# Side-chain variants of a minibinder against a tetratricopeptide repeat protein

A phenylalanine stands out on the helical face of this target, a tetratricopeptide repeat-containing protein from Microbacteriaceae. Its aromatic ring adjoins a stretch of alanines and valines, with polar and charged side chains nearby.

Target sequence: MLLRLLGRLDEAYEVANEAVRQARFTGDREQLLGARIRRAQVLQYQGKTDEAVVELTGCVDEARGREWTGLEAFAVQSRGKVHFDAGDYENALADMTAAVFLREKLGASPAEIQAALTAVAVVQSALEAQRASAWAPGSGSGSESRSEPNDEGGGDHA

Starting binder, 64 residues: SLEEAREEIKEYKRIFDEAYAKASSEEEKAEVIKAKLKLAFAILEEAREKGNIEVIKLVFKFLQ

Modelled complex:
């Protein structure tokens, strides 16, 4: 099963890459940008995190510069998903938050904005959980692992 | 177990996606989204209390 999945992802990449080449041939820059974003999603599924982030950053920059707000939202949200899958919750939070702003600019409905804000809250919760684990790597038995705060014996720095 | 949670959340996602696709008005779509978010927050609250990052990840996928 895993080997078939890996083979399917290689085929998916070749299809996505062909779509980029065809869009480049037509000269339609907006179609090309959409194809690049979709190809980067395949890179994400292949586990090529750094490559996906680099490609999506270029897509965000171009969409922003051309004022293609819909594609900017698509690229920013896609980059946020890549960061989330990679465990980079700080950058995922930044991107998912930026996606909320872009969707408001596009006139998204209140329900859609609430869904986007909920995703931000989930990313924030993942970040908090990650920080709690890294900061206090002691037992995770669910009990408080606090002892009294220890004074350092009254040392002074004068 | 985590595998049971993963399968349950996948099933809920299929149910809500189908309900959204069948909704015929913006008001019906908003009600489907509201119900989905209510479930997502309930799962998130429990996962946060337990520090269960793997379930938090499943909630993220559920919302996508």
């Amino acid at each position: 099963m895993l080997l078939r999945l890996l083979g399917r992802l290689d085929e998916a990449y070749e299809v996505a890459n062909e779509a980029v080449r065809q869009a480049r041939f037509t000269g339609d820059r907006e179609q090309l940008l959409g194809a690049r974003i979709r190809r980067a999603q395949v890179l994400q599924y292949q586990g090529k995190t750094d490559e996906a982030v680099v490609e999506l950053t270029g897509c965000v920059d171009e969409a922003r510069g051309r004022e293609w707000t819909g594609l900017e939202a698509f690229a920013v949200q896609s980059r946020g998903k890549v960061h989330f899958d990679a465990g980079d919750y700080e950058n995922a939070l930044a991107d998912m938050t930026a996606a909320v702003f872009l969707r408001e600019k596009l006139g998204a409905s209140p329900a859609e904005i609430q869904a986007a804000l909920t995703a931000v809250a989930v990313v924030q919760s993942a970040l908090e959980a990650q920080r709690a684990s890294a900061w206090a790597p002691g037992s995770g038995s669910g009990s408080e692992s606090r002892s009294e705060p220890n004074d350092e014996g009254g040392g002074d720095h004068a | 177990s985590l595998e049971e949670a993963r399968e349950e959340i996948k099933e809920y996602k299929r149910i809500f996606d189908e309900a959204y696709a069948k909704a015929s008005s913006e008001e019906e779509k908003a009600e489907v989204i509201k119900a989905k978010l209510k479930l997502a927050f309930a799962i998130l609250e429990e996962a946060r209390e337990k520090g269960n990052i793997e379930v938090i990840k499943l909630v993220f996928k559920f919302l996508q």

Every structure and binding outcome described here comes from a predictive model, and none is measured. Each variant is compared with the parent sequence, the best design up to that point, and all edits are to the binder.

## 1. F to M at position 60

Changing F to M at position 60 weakens predicted binding. In the parent sequence, F60 extends from helix 3 to lie against target K81, F84, M96, V122 and V123. The methionine variant has no reliable bound arrangement, suggesting that a flexible chain fills this pocket less well than a flat ring.

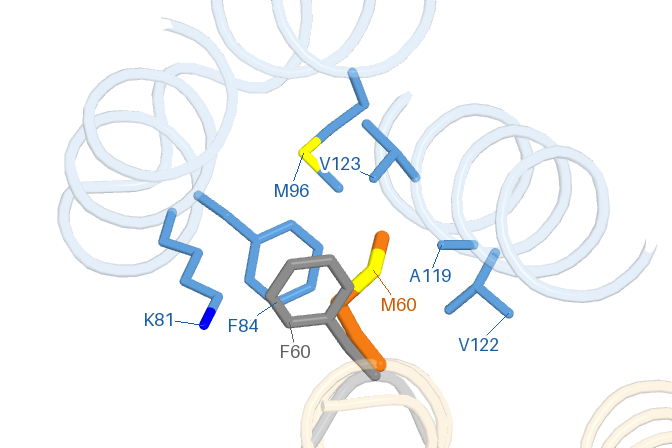
F to M at position 60, overlaid on the parent pose, with the old side chain gray, the new one orange, and target K81, F84, M96, V122 and V123 blue. Only one of the repeated predictions is pictured each time, with dashes for its possible hydrogen bonds; the text counts only contacts that most of the models share.

## 2. L to V at position 39 and I to L at position 53

With L to V at position 39 and I to L at position 53, computed binding goes up sharply. Position 39, in helix 2, makes no consistent target contact with either side chain. In helix 3, L53 keeps the isoleucine's contacts with target Y89 and A129 and trades Q130 for A126, while binder I56 gains target V122.

Leucine may seat the helix better on this nonpolar patch, although the effects of the two edits cannot be separated. Both enter the parent sequence.

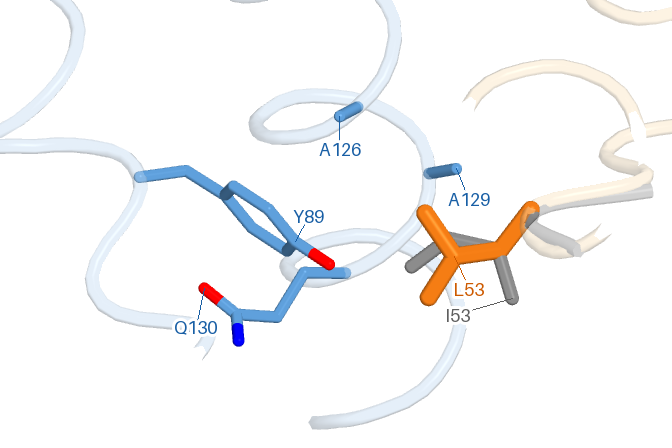
I to L at position 53, beside target Y89, A126, A129 and Q130.

## 3. K to V at position 57

The variant with K to V at position 57 scores below the parent sequence. Both side chains touch target F84 from helix 3, but the binder shifts with valine. Lysine's long hydrocarbon stem can lie along an aromatic ring, and a short, branched replacement may need the helix to move.

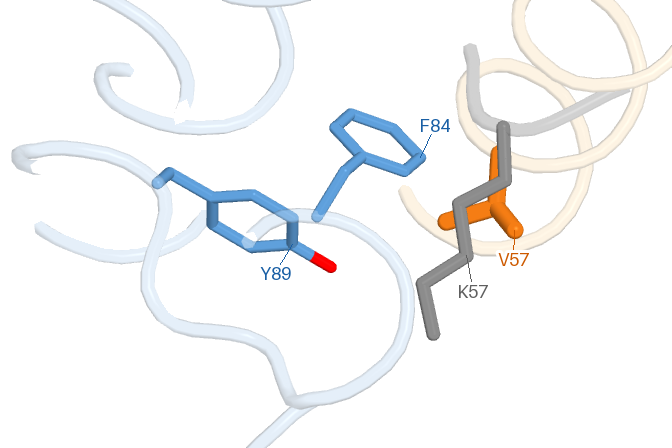
K to V at position 57, with target F84 and Y89.

## 4. K to L at position 57 and V to F at position 59

Predicted binding is much weaker after K to L at position 57 and V to F at position 59. The original residues meet target F84 and V122, respectively, whereas the variant cannot be placed with confidence. Either the loss of lysine's reach or crowding by the new ring could be responsible.

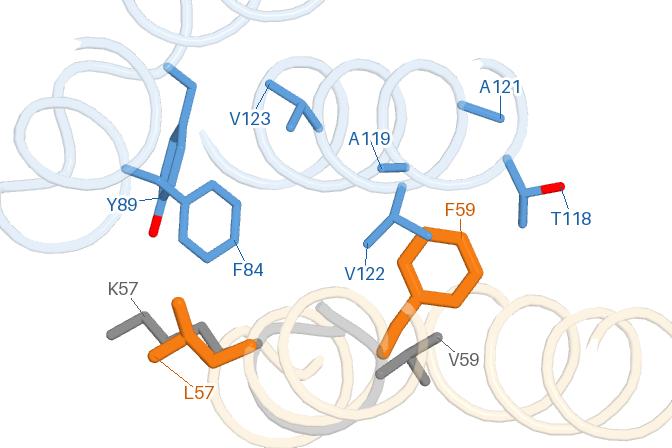
K to L at position 57 and V to F at position 59, overlaid on the parent pose near target F84, Y89, T118 and V122.

## 5. I to L at position 56

Changing I to L at position 56 sends computed binding steeply down. From helix 3, I56 covers target V122, S125 and A126, but leucine retains only S125. Binder V59 and F60 also lose target V122, and binder Q64 moves its hydrogen bond from target K81 to Q77.

New contacts from binder Y20 and I33 to target E112 do not compensate. Since the two side chains are isomers, the position of the branch appears to matter for packing around V122.

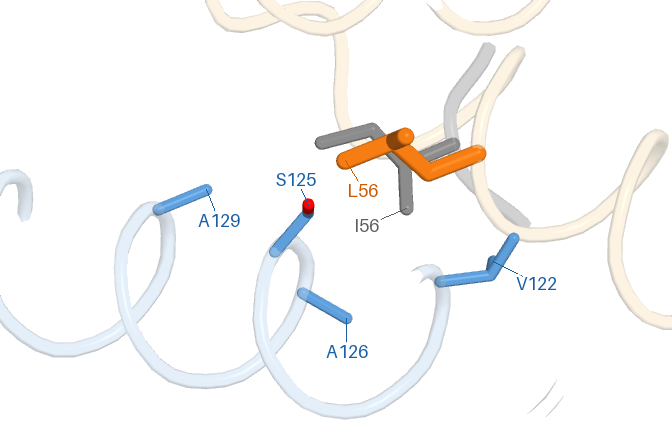
I to L at position 56, facing target V122, S125, A126 and A129.

## 6. F to H at position 60

With F to H at position 60, the design scores far below the parent sequence. Its placement on the target becomes uncertain. Histidine keeps a flat ring, but one that is smaller and more polar, probably a poor match for target F84, M96 and the neighboring valines.

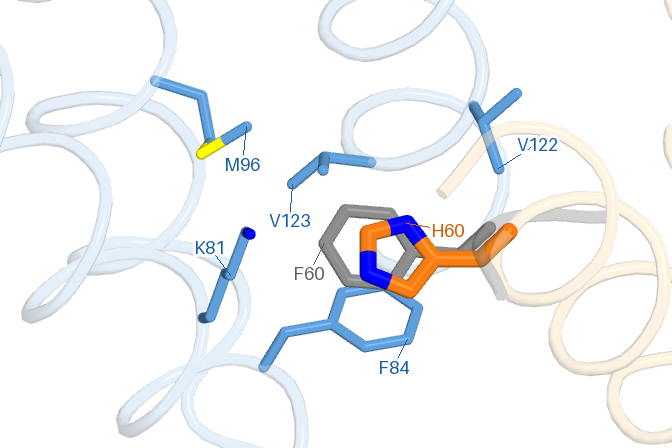
F to H at position 60, overlaid on the parent pose among target K81, F84, M96, V122 and V123.

## 7. F to Y at position 60

The edit F to Y at position 60 greatly weakens predicted binding. Tyrosine adds only a hydroxyl to the ring lying against target F84 and M96, yet no dependable complex emerges. The largely nonpolar pocket may lack room or a hydrogen-bond partner for that group.

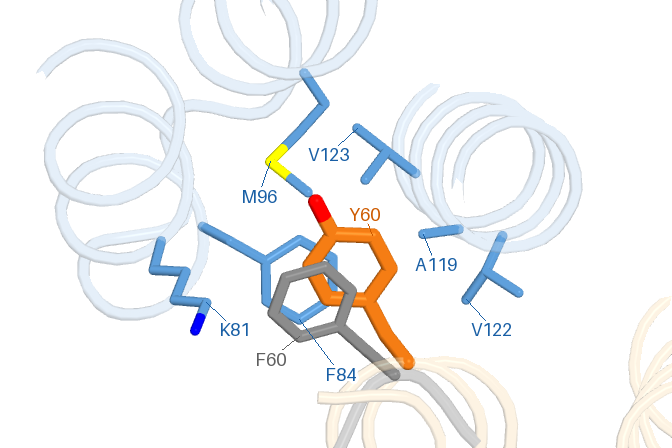
F to Y at position 60, overlaid on the parent pose among target K81, F84, M96, V122 and V123.

## 8. L to N at position 44

Computed binding falls a long way with L to N at position 44. In helix 2, L44 rests on target A121 and V122, while the asparagine variant has no well-defined bound position. An amide is costly to remove from water, and these hydrocarbon side chains presumably offer little in return.

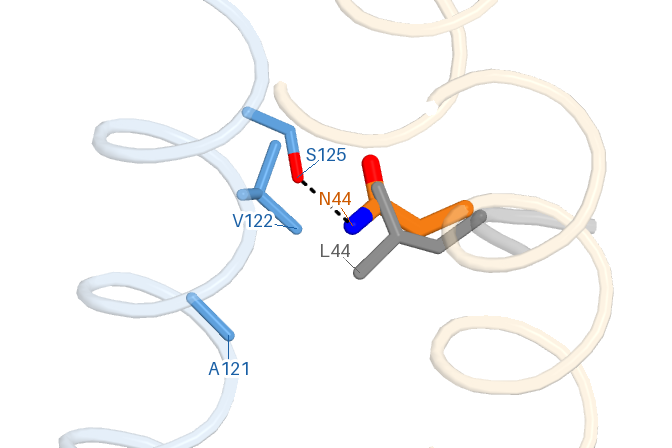
L to N at position 44, near target A121, V122 and S125.

## 9. R to H at position 48

Changing R to H at position 48 makes predicted binding far weaker. R48, in helix 2, touches target S125, and in the starting design it also forms a salt bridge with target E128. With histidine the binding geometry is uncertain, perhaps because this side chain is shorter and mostly uncharged.

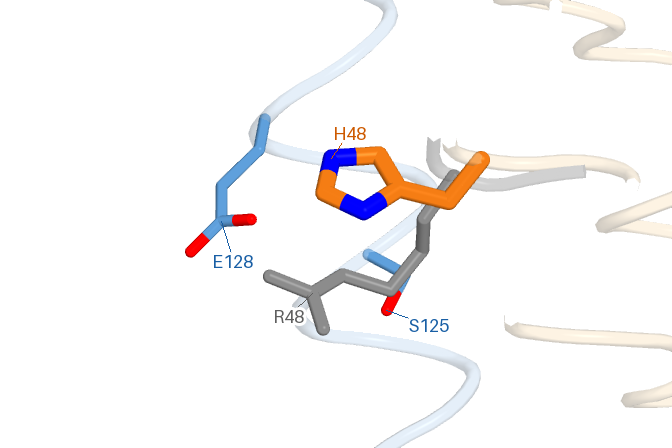
R to H at position 48, overlaid on the parent pose beside target S125 and E128.

## 10. F to M at position 60, with V39 and L53

Applied to the current parent sequence, F to M at position 60 scores far below it. The binder adopts a different pose, in which M60 has no lasting contact with the target. The ring's fit between target F84, M96 and V123 therefore seems to help orient the whole binder.

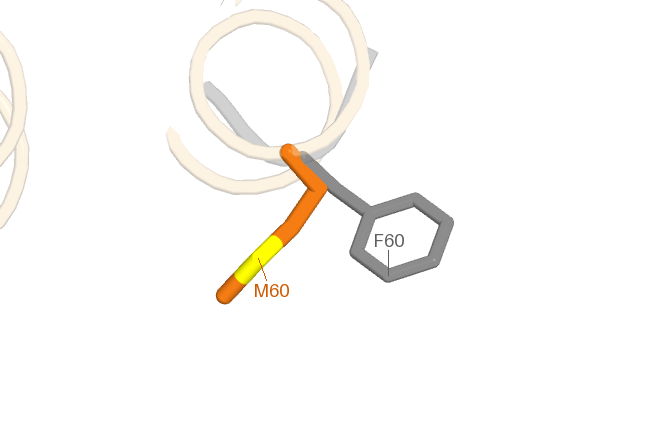
F to M at position 60, with the old binder overlaid on the new pose and no target residue drawn.

## 11. V to I at position 59

After V to I at position 59, computed binding drops sharply. Isoleucine still reaches target V122 from helix 3, but the binder is displaced. The extra carbon may act as a wedge, though the retained contact does not explain so large a loss.

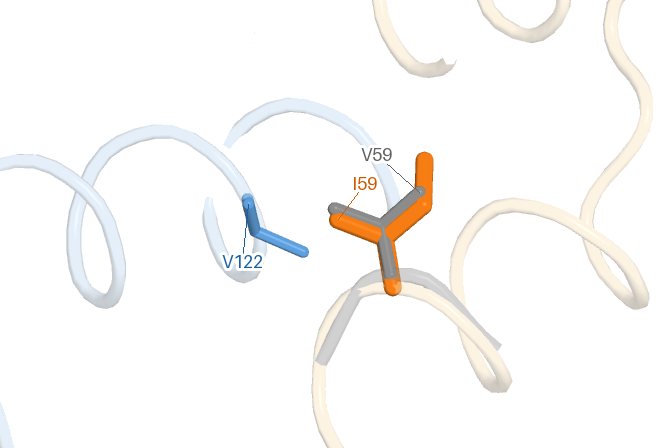
V to I at position 59, next to target V122.

## 12. L to W at position 63

Predicted binding is much weaker with L to W at position 63. Near the end of helix 3, L63 sits against target T118 and A119. The tryptophan variant finds no convincing placement, plausibly because its double ring is too bulky for that space.

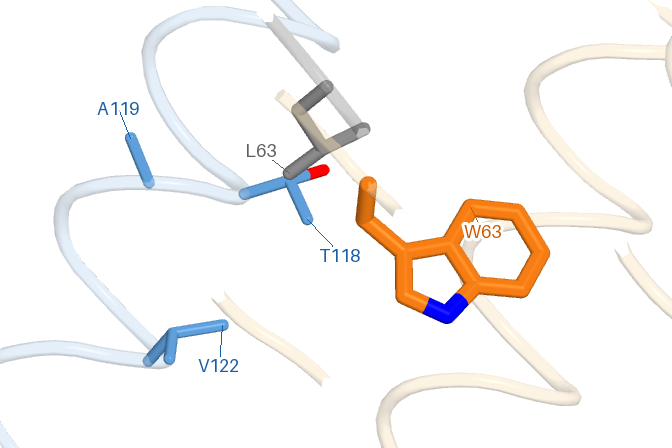
L to W at position 63, with target T118, A119 and V122.

## 13. K to A at position 57

The variant carrying K to A at position 57 scores far below the parent sequence. Alanine removes most of the stem that meets target F84, and the complex is no longer reliably modelled. Together with the valine result, this suggests that lysine's length matters, possibly along with its charge.

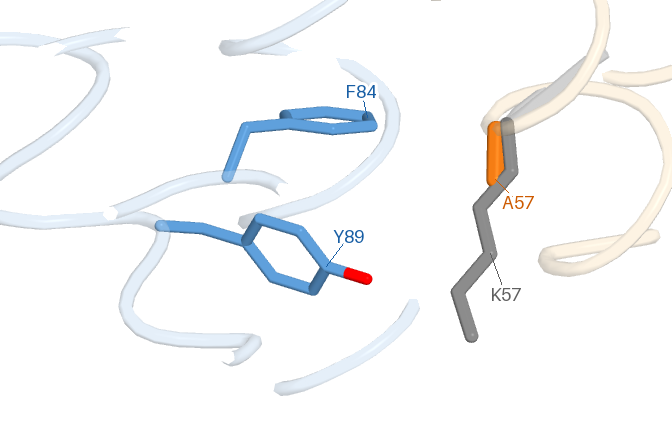
K to A at position 57, with target F84 and Y89.

## 14. K to L at position 34

Changing K to L at position 34 strengthens predicted binding. The lysine, in helix 2, has no regular partner on the target, whereas leucine lies against target A111 and Q114. It probably extends the nonpolar surface formed by binder I33 and L37. L34 joins the parent sequence.

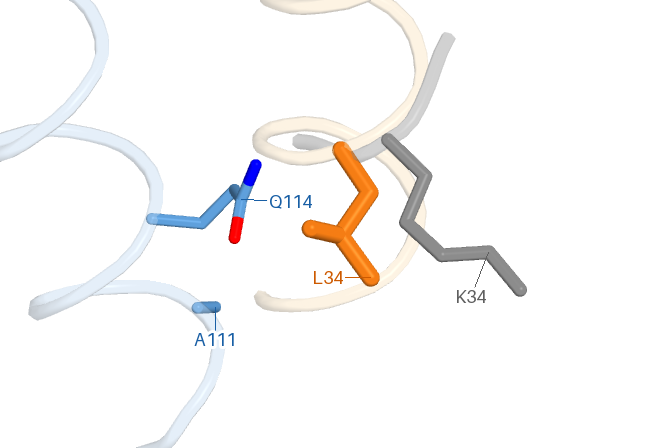
K to L at position 34, beside target A111 and Q114.

## 15. L to F at position 34 and L to Y at position 37

With L to F at position 34 and L to Y at position 37, computed binding goes down steeply. F34 loses the leucine's hold on target A111 and Q114. One helical turn along, Y37 keeps target A115 and T118 but also loses Q114. Rings may fit this patch less closely than leucines, but neither edit can be blamed alone.

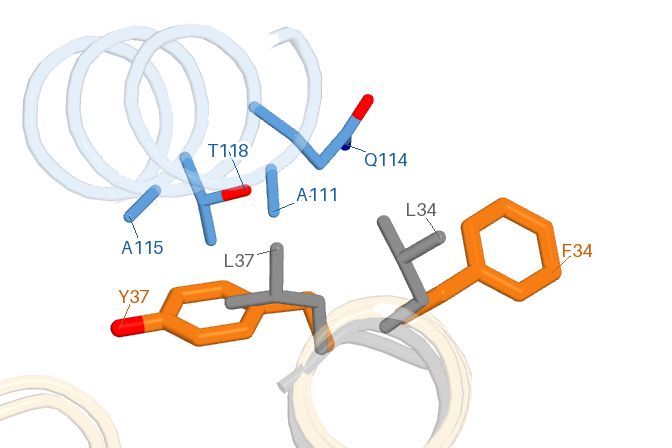
L to F at position 34 and L to Y at position 37, with target A111, Q114, A115 and T118.

## 16. V to W at position 59

The edit V to W at position 59 leaves predicted binding far weaker. Valine contacts target V122, while tryptophan yields no trustworthy arrangement. Variants with isoleucine, phenylalanine and tryptophan here all fare poorly, which points to limited room.

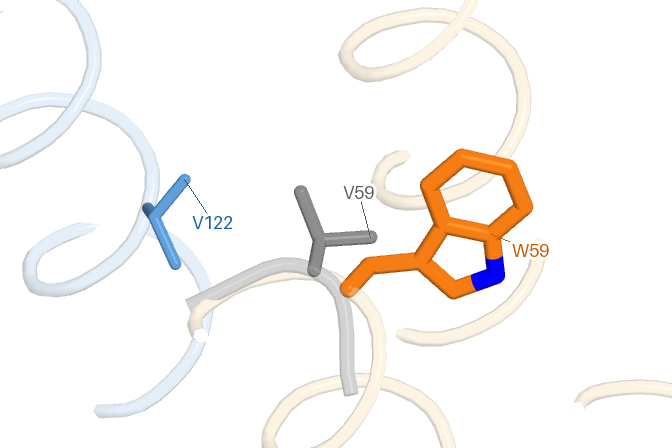
V to W at position 59, next to target V122.

## 17. F to Y at position 60, with L34

In the L34 background, F to Y at position 60 scores far below the parent sequence. Tyrosine stays against target F84, M96, V122 and V123 but loses K81, as does binder Q64. Farther away, binder I33 and L34 both lose target A111. Accommodating the hydroxyl may disturb packing along the length of the interface.

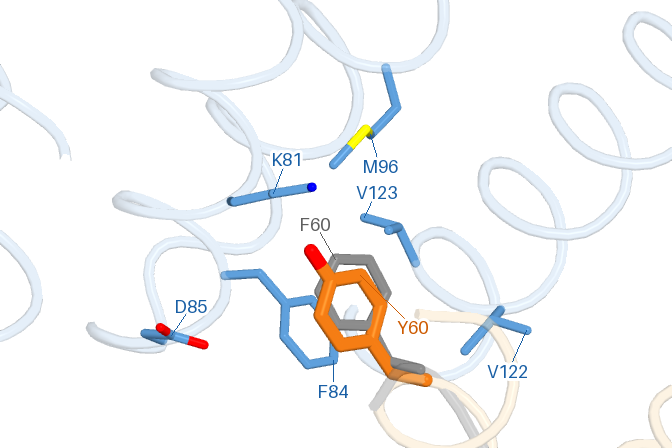
F to Y at position 60, among target K81, F84, D85, M96, V122 and V123.

## 18. F to R at position 41

Computed binding goes up with F to R at position 41. In helix 2, phenylalanine simply leans on target T118, whereas arginine forms hydrogen bonds with both T118 and Q114. A long hydrogen-bond donor apparently suits their hydroxyl and amide better than a nonpolar ring does. R41 is kept.

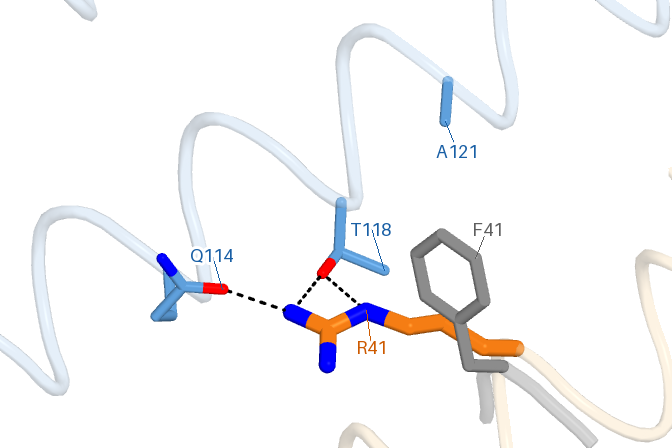
F to R at position 41, near target Q114, T118 and A121.

## What the target wants from a binder

The best design is variant 18, which carries L34, V39, R41 and L53. Its predicted binding is far stronger than that of the starting design, and its interface is modelled with confidence.

Final sequence: SLEEAREEIKEYKRIFDEAYAKASSEEEKAEVILAKLKVARAILEEAREKGNLEVIKLVFKFLQ

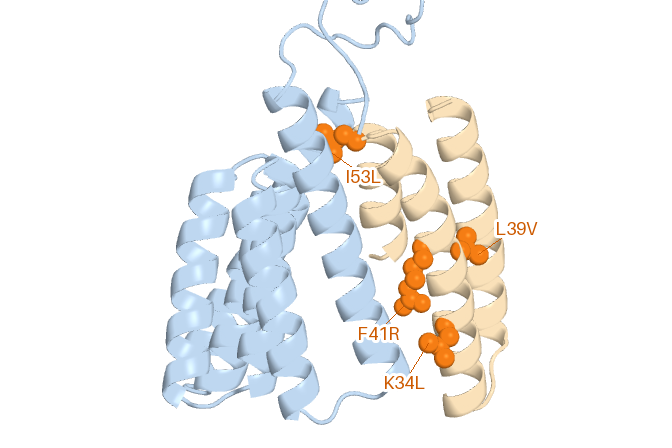
The final complex, with the target pale blue, the binder pale orange, and side chains that differ from the start as orange spheres.

On binder helix 3, the predictions favor closely fitted nonpolar side chains. F60 occupies the pocket by target F84 and M96, I56 spans target V122 to A126, and L63 covers target T118 and A119. Lysine is preferred at position 57, alongside target F84. Leucine at position 53 appears to suit target Y89, A126 and A129, though it is only tested together with V39. Position 59 is best kept small, even though V59 is not among the final contacts.

On helix 2, the predictions favor leucines at positions 34, 37 and 44, each against a patch containing a target alanine. Arginines are preferred facing polar residues, with R41 at target Q114 and T118, and R48 at target S125.

The changes to avoid, by these predictions, are added polarity at positions 44 and 60, a flexible chain at 60, added bulk at 59 and 63, paired rings at 34 and 37, and shorter side chains at 48 and 57. Even a conservative edit, such as I to L at position 56, can greatly weaken computed binding.